The target was a Dabb family protein from an unclassified Aureispira.

Target sequence (possibly one domain of the protein): MGCKLEKMLRHIVLFKIFDPEHNIPKAMAFFYTLPEIEEVQHFSLQQDQDSILLYTEFESKAALKIYLEHDIHTEVKRNTERLIEEKKIFDF

Starting nanobody, numbered sequentially along its chain: EVQLVESGGGLVQAGGSLRLSCVASGIDSFDGLHAWYRQPPGNERDWVATIWGSIKQYADSVKGRFTVSRDNAKNTLYLQMNSLEPEDTATYYCWDSDHDIWGQGTLVTVSS

Predicted structure:
């Protein structure tokens, strides 16, 4: 068991959802497929009244780029984009 | 007109098993994302499992006990539920993403 000093890249997206009572469950079903992407090292979803917080971690900026361009990510985006009123991205 | 009908719910003792079915009718294709949700009495509807092509994902609370599957030839989605516990008591719903429709739900009651 080694102590890892390498800092993970955190990619956090806050989605504001149109008609949240009906659309948050739908968006969540698609978002839950994202951990199939190998580069995702940590994954969680949180929701409140009208928003979904998507938390992911990656080993590097290169890994994040692979994730963003992955076929699964592209299909999730295509299937959820009209449900999303606004999104804010926080990388650190 | 597209409809989803769940079945297979009922009363079962803790440790038991049930297999839920969700049959689609009036549908041209059954190849989009499908999901199972459950609503415990007095609580919000919670995600249980997703199937999308070869992708299967499960809520942590059911992982290792529940298996989602699909028979596209029969337009049917399944949820195999093993090692059931009282906390699994809920109305179970299926969802078809392509048509944006829900089933009516099937009640599962797990007694101790």
């Amino acid at each position: 068991m080694g102590c890892k000093l390498e800092k993970m890249l955190r990619h956090i997206v806050l989605f504001k959802i149109f008609d949240p009572e009906h659309n948050i469950p739908k968006a969540m079903a698609f978002f839950y497929t994202l951990p199939e992407i190998e580069e995702v090292q940590h994954f969680s979803l949180q929701q409140d009244q009208d928003s979904i917080l998507l938390y992911t971690e990656f080993e590097s900026k290169a890994a994040l780029k692979i994730y963003l361009e992955h076929d699964i990510h592209t299909e999730v985006k295509r299937n959820t984009e009209r449900l999303i009123e606004e999104k804010k991205i926080f990388d650190f | 007109e597209v409809q989803l009908v769940e079945s297979g719910g009922g009363l079962v003792q803790a440790g038991g098993s049930l297999r839920l079915s969700c049959v689609a009718s009036g549908i041209d294709s059954f190849d989009g994302l499908h999901a199972w949700y459950r609503q415990p009495p007095g609580n919000e509807r919670d995600w249980v499992a997703t199937i999308w092509g070869s992708i299967k994902q499960y809520a942590d609370s059911v992982k290792g006990r529940f298996t989602v599957s699909r028979d596209n030839a029969k337009n049917t989605l399944y949820l195999q539920m093993n090692s059931l516990e009282p906390e699994d008591t809920a109305t179970y719903y299926c969802w078809d993403s392509d048509h944006d429709i829900w089933g009516q739900g099937t009640l599962v009651t797990v007694s101790s």

All structures here were computed rather than measured, so every effect on binding should be read as a prediction.

## Candidate 1: I55F

The starting nanobody was the first baseline, against which mutations were judged. I55F enlarged a CDR2 isoleucine that lay against the target's T33, E36 and I72. Predicted binding was much weaker, and the complex could not be modelled with confidence. A rigid aromatic ring may have been too bulky for the space among those residues.

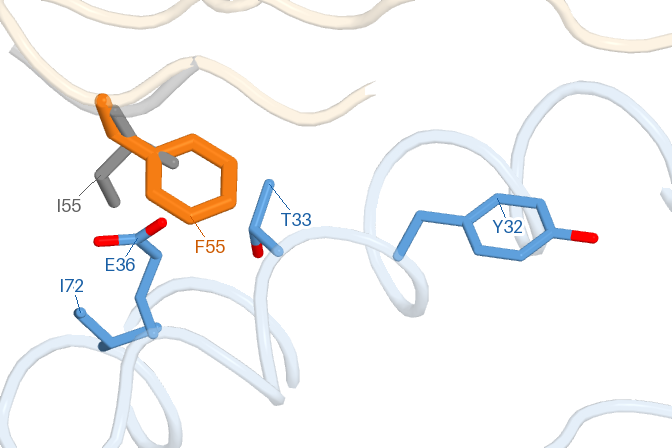
I55F, laid onto the baseline pose near target Y32, T33, E36 and I72, with the old side chain gray, the new one orange and target residues blue. In every panel, a dashed line is a polar contact in that particular model; the text counts only contacts that most of the models share.

## Candidate 2: L33R+S97G

The binder's L33, in CDR1, rested on target A29 and F30, and S97, in CDR3, also touched F30. With L33R+S97G the nanobody was far less likely to bind, by the model, and had no reliable placement. Either a charge on that nonpolar patch or the loss of the serine side chain could have been responsible.

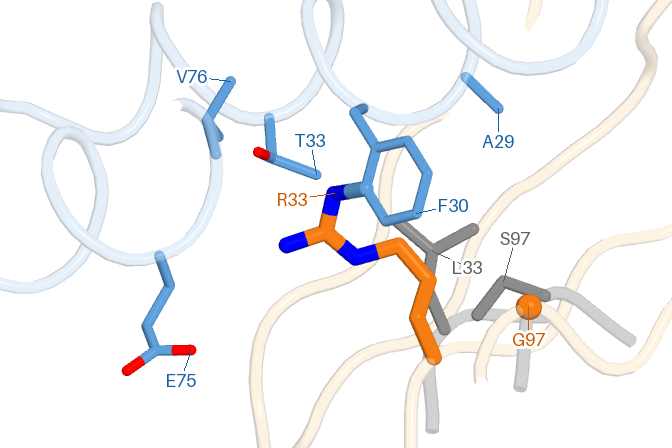
L33R+S97G beside target A29, F30, T33, E75 and V76.

## Candidate 3: D100R

D100R reversed the charge of a CDR3 aspartate that lay against the target's K26 and formed a salt bridge with it. Predicted affinity decreased. The arginine ended up close to that lysine, so an attraction had probably given way to repulsion between positive charges.

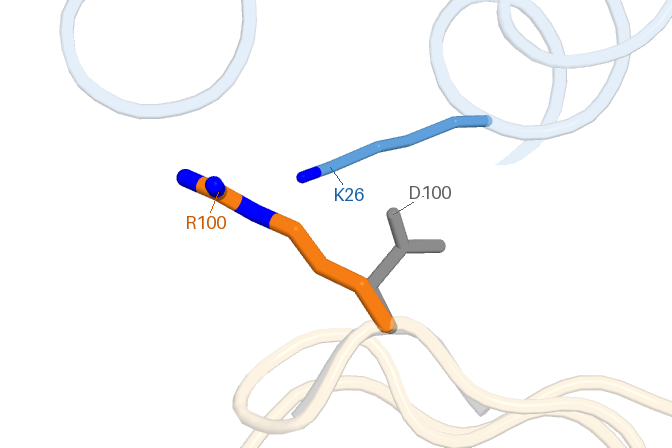
D100R beside target K26.

## Candidate 4: W52L

The CDR2 tryptophan W52 spanned two target helices, touching F30 and T33 on one and E75 and V76 on the other. W52L reduced predicted binding sharply and left the docking uncertain. Leucine is hydrophobic too, but it presumably could not cover what the broad indole ring had.

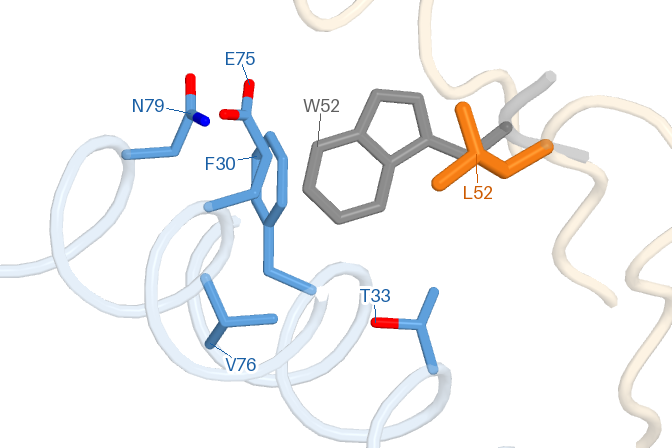
W52L among target F30, T33, E75, V76 and N79.

## Candidate 5: T50I+W52F

T50I+W52F changed a CDR2 threonine that only grazed target A29 and T33, along with the tryptophan that reached from F30 and T33 to E75 and V76. The pair was expected to hurt binding badly, and no dependable complex emerged. The smaller ring, the bulkier residue at 50, or both might have spoiled the fit.

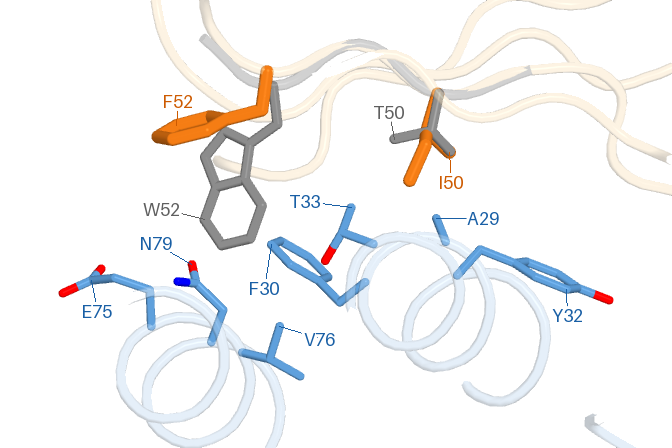
T50I+W52F, laid onto the baseline pose near target A29, F30, T33, E75 and V76.

## Candidate 6: D100L

D100L put a neutral, hydrophobic side chain in place of the aspartate paired with target K26. Predicted affinity fell steeply, and the model found no convincing orientation for the nanobody. Leucine could not make the salt bridge, but neither could arginine, which had cost less, so the size of this loss was unexplained.

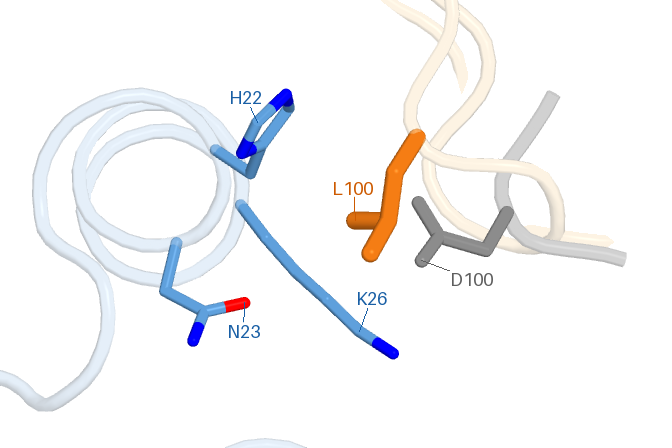
D100L near target H22, N23 and K26.

## Candidate 7: L33E

L33E replaced the leucine covering target A29 and F30 with an acid. By the model, this candidate was much less likely to bind, and its position on the target was unresolved. A carboxylate is costly to strip of water, and neither alanine nor phenylalanine could offer it a polar partner in return.

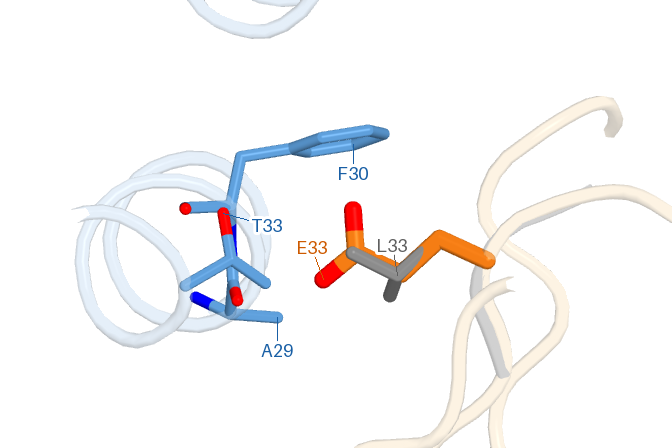
L33E, laid onto the baseline pose near target A29, F30 and T33.

## Candidate 8: L33M

L33M exchanged the same leucine, on target A29 and F30, for a longer, unbranched hydrophobic residue. Predicted binding was weaker. Methionine still touched both residues, so the contacts alone did not explain the decline; its more flexible chain may have fitted less snugly.

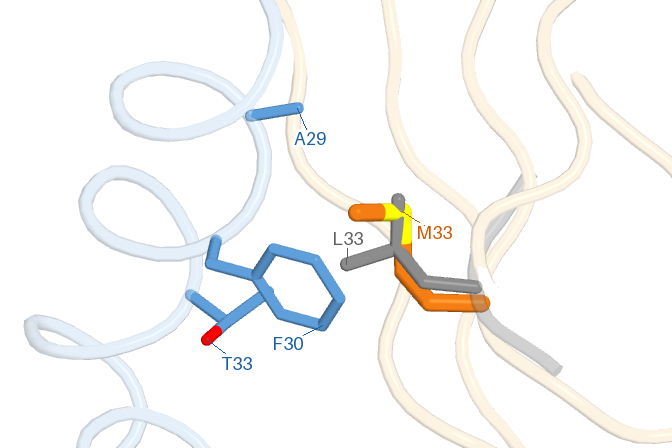
L33M beside target A29, F30 and T33.

## Candidate 9: W52F

W52F, now on its own, kept an aromatic ring where the tryptophan had met target F30, T33, E75 and V76. Predicted binding was greatly reduced, with no trustworthy model of the complex. This was enough to account for the T50I+W52F result, leaving the effect of T50I unknown. Aromatic character alone seemed insufficient without the reach of the larger ring.

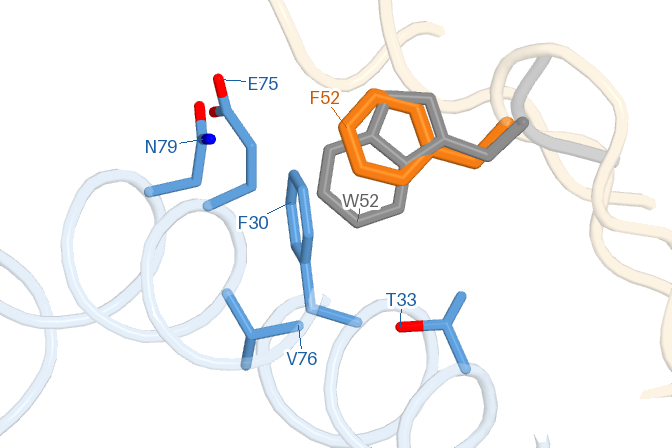
W52F among target F30, T33, E75, V76 and N79.

## Candidate 10: K56R

K56R swapped one positive residue for another at a CDR2 position that only brushed target E36. Predicted binding was essentially unchanged, and the mutation was not kept. Arginine made the same marginal contact, which suggested that this side chain contributed little to the interface.

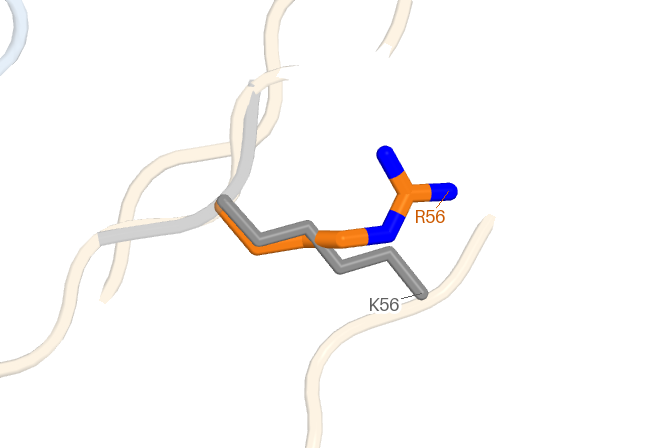
K56R, with no target residue close enough to be drawn.

## Candidate 11: L33F+W52V

L33F+W52V added bulk at the leucine on target A29 and F30 and removed it from the tryptophan on F30, T33, E75 and V76. Predicted affinity decreased markedly, and the binding mode became uncertain. Valine probably covered too little surface, as leucine and phenylalanine seemed to at 52, although the two mutations' effects could not be separated.

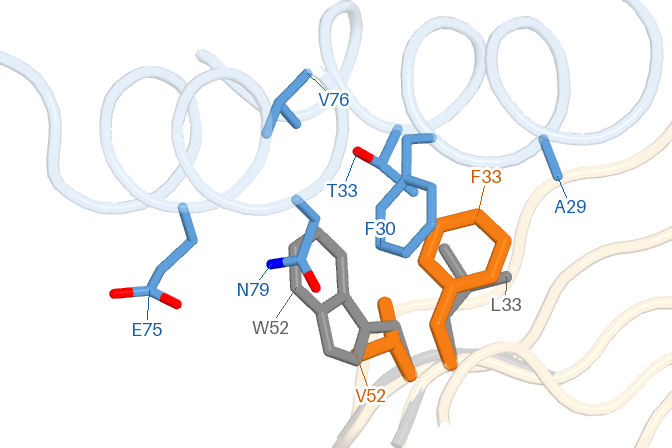
L33F+W52V, laid onto the baseline pose near target A29, F30, T33, E75 and V76.

## Candidate 12: S97F

S97F introduced a large ring where the small CDR3 serine touched target F30. It was expected to hurt considerably, and the nanobody no longer docked convincingly. Two phenylalanines can pack well together, but there may have been no room, since the binder's L33, W52 and W95 already met F30.

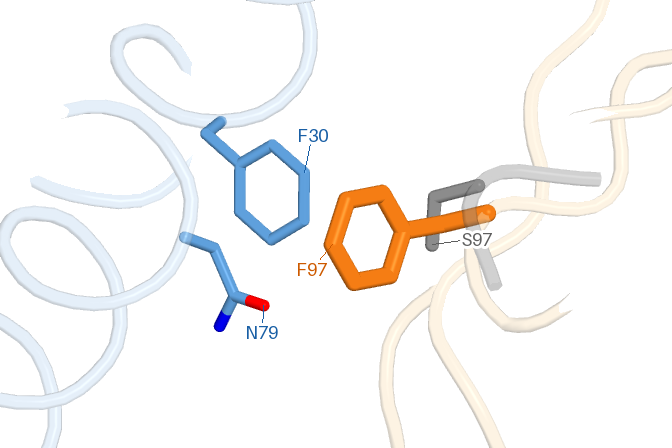
S97F near target F30 and N79.

## Candidate 13: Q57R

Q57R lengthened and charged a CDR2 glutamine that was hydrogen-bonded to target E36. Predicted binding was much stronger, and this candidate became the baseline. The arginine formed a salt bridge with E36, lay against both P35 and E36, and gave a hydrogen bond to the backbone of Y32. Its long chain and positive guanidinium tip apparently suited a site offering nonpolar surface, a carboxylate and a backbone acceptor close together.

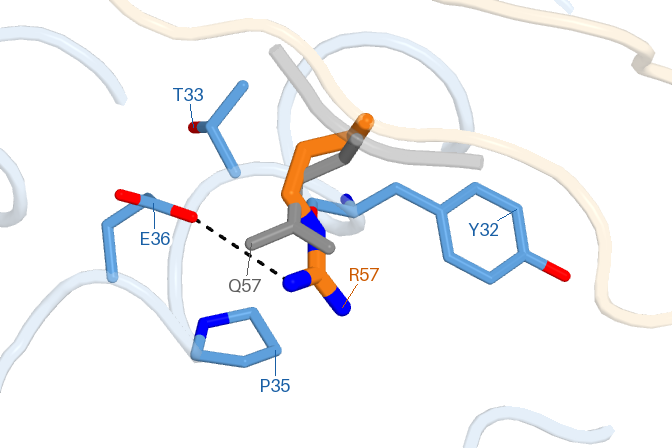
Q57R beside target Y32, T33, P35 and E36.

## Candidate 14: K56R+W95F

On the baseline carrying R57, K56R+W95F changed the lysine at the fringe of target E36 and a CDR3 tryptophan resting on K26, A29 and F30. Predicted binding improved, and both mutations were carried forward.

R56 remained peripheral, and F95 kept only the K26 contact. Elsewhere, however, the binder's T50 gained a hydrogen bond to the backbone of target A29, and the backbone of S97 gained one to K26. The smaller ring may have let the nanobody settle against the helix. W95F was the likelier cause, since K56R alone had made little difference, though that comparison predated R57.

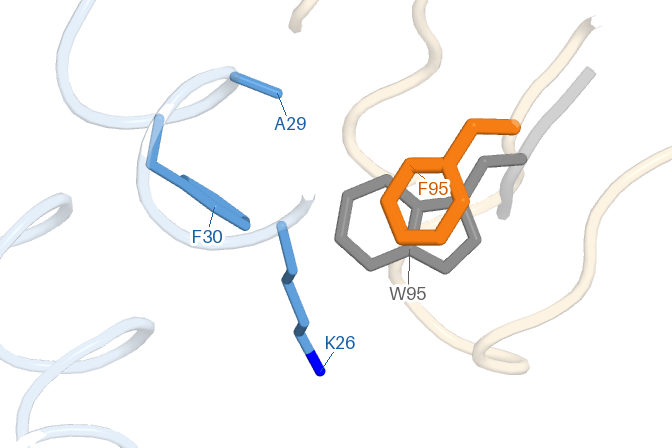
W95F beside target K26, A29 and F30.

## Candidate 15: D100I

D100I replaced the CDR3 aspartate, which in this baseline still formed its salt bridge with target K26. Predicted affinity increased, and the candidate became the new baseline.

The isoleucine packed against target H22 and K26, while the binder's F95 gained contact with P25 and S97 packed against K26. Lysine has a long nonpolar stem, and packing around it may have outweighed the lost charge pair. Hydrophobicity alone could not explain this, because D100L had greatly weakened predicted binding in the starting nanobody. Isoleucine's different branching or the mutations adopted since could have made the difference.

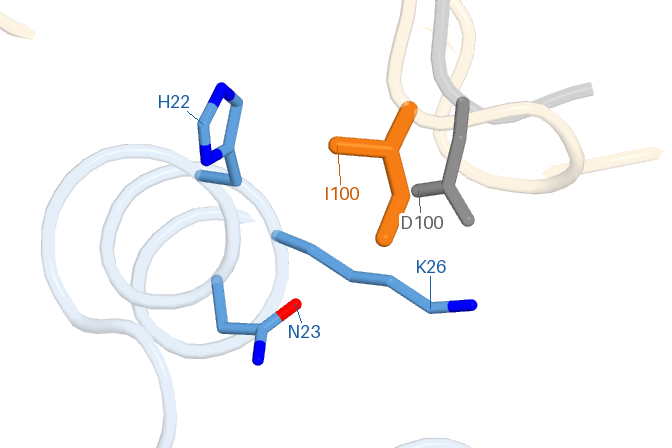
D100I near target H22, N23 and K26.

## Candidate 16: I55V+F95L

I55V+F95L trimmed two binder residues: the isoleucine on target T33, E36 and I72, and the phenylalanine on P25 and K26. The candidate was less likely to bind, by the model, and neither mutation was kept. V55 no longer reached I72, L95 retained only P25, and S97 lost its packing against K26. Thinner packing at either site could have accounted for the decrease.

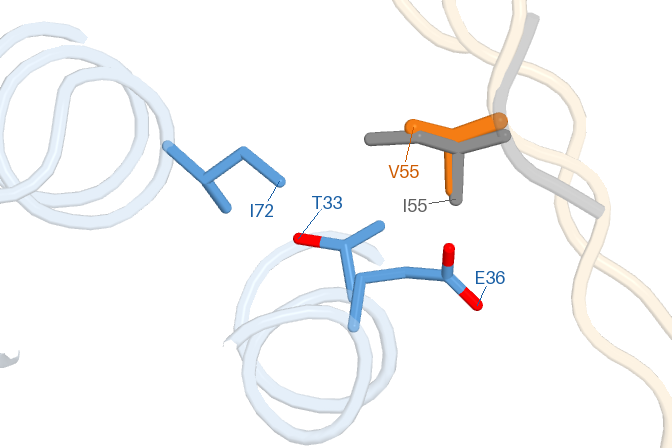
I55V near target T33, E36 and I72.

## Candidate 17: L33M+R57H

L33M+R57H altered the leucine on target A29 and F30, and the arginine that now lay along T33, P35 and E36, bonding to E36 and the Y32 backbone. Predicted binding was far weaker.

Methionine preserved the leucine's contacts. Histidine touched P35 and hydrogen-bonded to E36, but the salt bridge, the Y32 bond and the packing on T33 and E36 were gone. L33M alone had been less damaging in the starting nanobody, so the shorter, mostly uncharged histidine probably added to the loss.

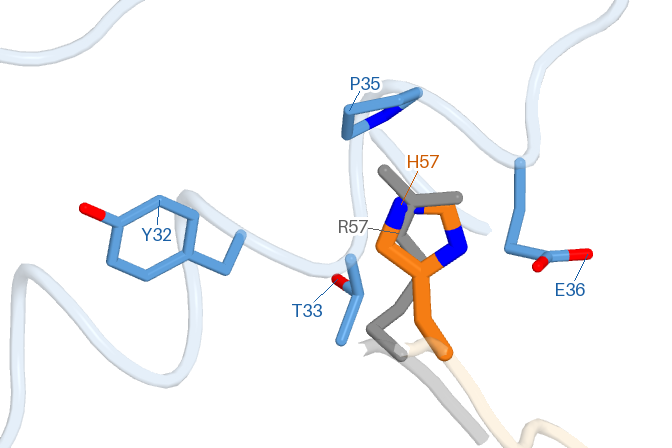
R57H beside target Y32, T33, P35 and E36.

## Candidate 18: L33F

L33F, this time alone, placed a ring where leucine met target A29 and F30. Predicted affinity dropped sharply, and the model gave no reliable arrangement of the two proteins. With the methionine and glutamate results, this suggested that the site needed leucine's shape as well as its nonpolar character.

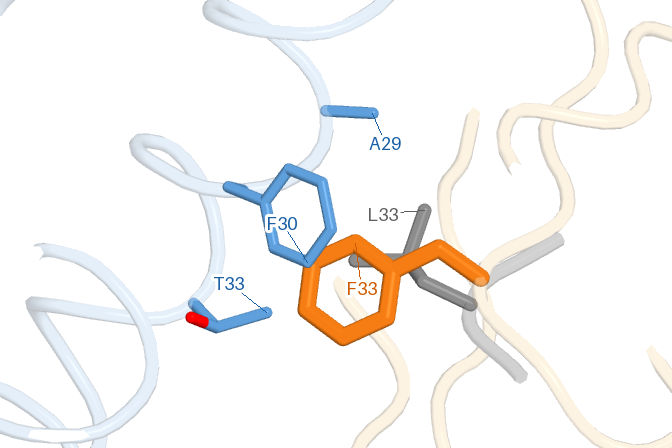
L33F beside target A29, F30 and T33.

## The final design and what the predictions favored

The best design was candidate 15, carrying K56R+Q57R+W95F+D100I. Its predicted binding was far stronger than the starting nanobody's, and its interface was modelled with confidence.

Final sequence: EVQLVESGGGLVQAGGSLRLSCVASGIDSFDGLHAWYRQPPGNERDWVATIWGSIRRYADSVKGRFTVSRDNAKNTLYLQMNSLEPEDTATYYCFDSDHIIWGQGTLVTVSS

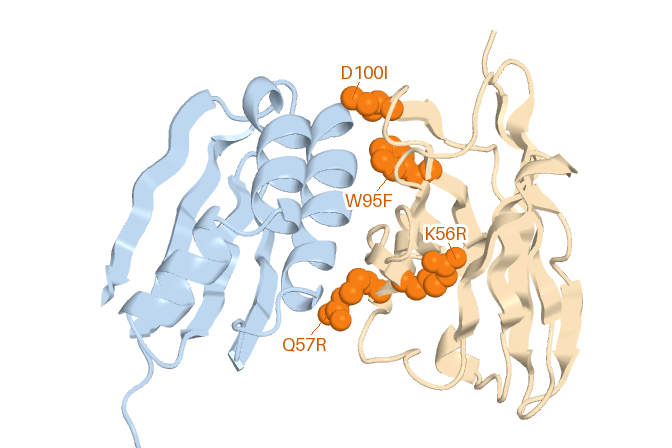
The whole final complex, with the target pale blue, the binder pale orange and the side chains that differ from the start shown as orange spheres.

The predictions favored closely fitted nonpolar side chains over the target's A29, F30 and T33. That meant leucine at binder position 33, tryptophan at 52 to reach across to E75 and V76, and isoleucine at 55 to reach I72. Serine suited the apparently tight space at 97, and threonine at 50 bonded to the A29 backbone. The framework residues Y37 and W102 met target P25, and W47 met Y32, but none was varied.

Near target E36, the model preferred a long, positive side chain: arginine at binder position 57 gave the largest predicted gain, whereas lysine and arginine were about equivalent at 56. Around target H22, P25 and K26, it favored F95 together with I100, although isoleucine was tried at 100 only after the other mutations were in place.

The changes to avoid, by these predictions, were a charge or a different shape at binder position 33, a smaller residue at 52, and a bulky ring at 55 or 97. At 100, they argued against a positive charge facing target K26, and against assuming that leucine could stand in for isoleucine.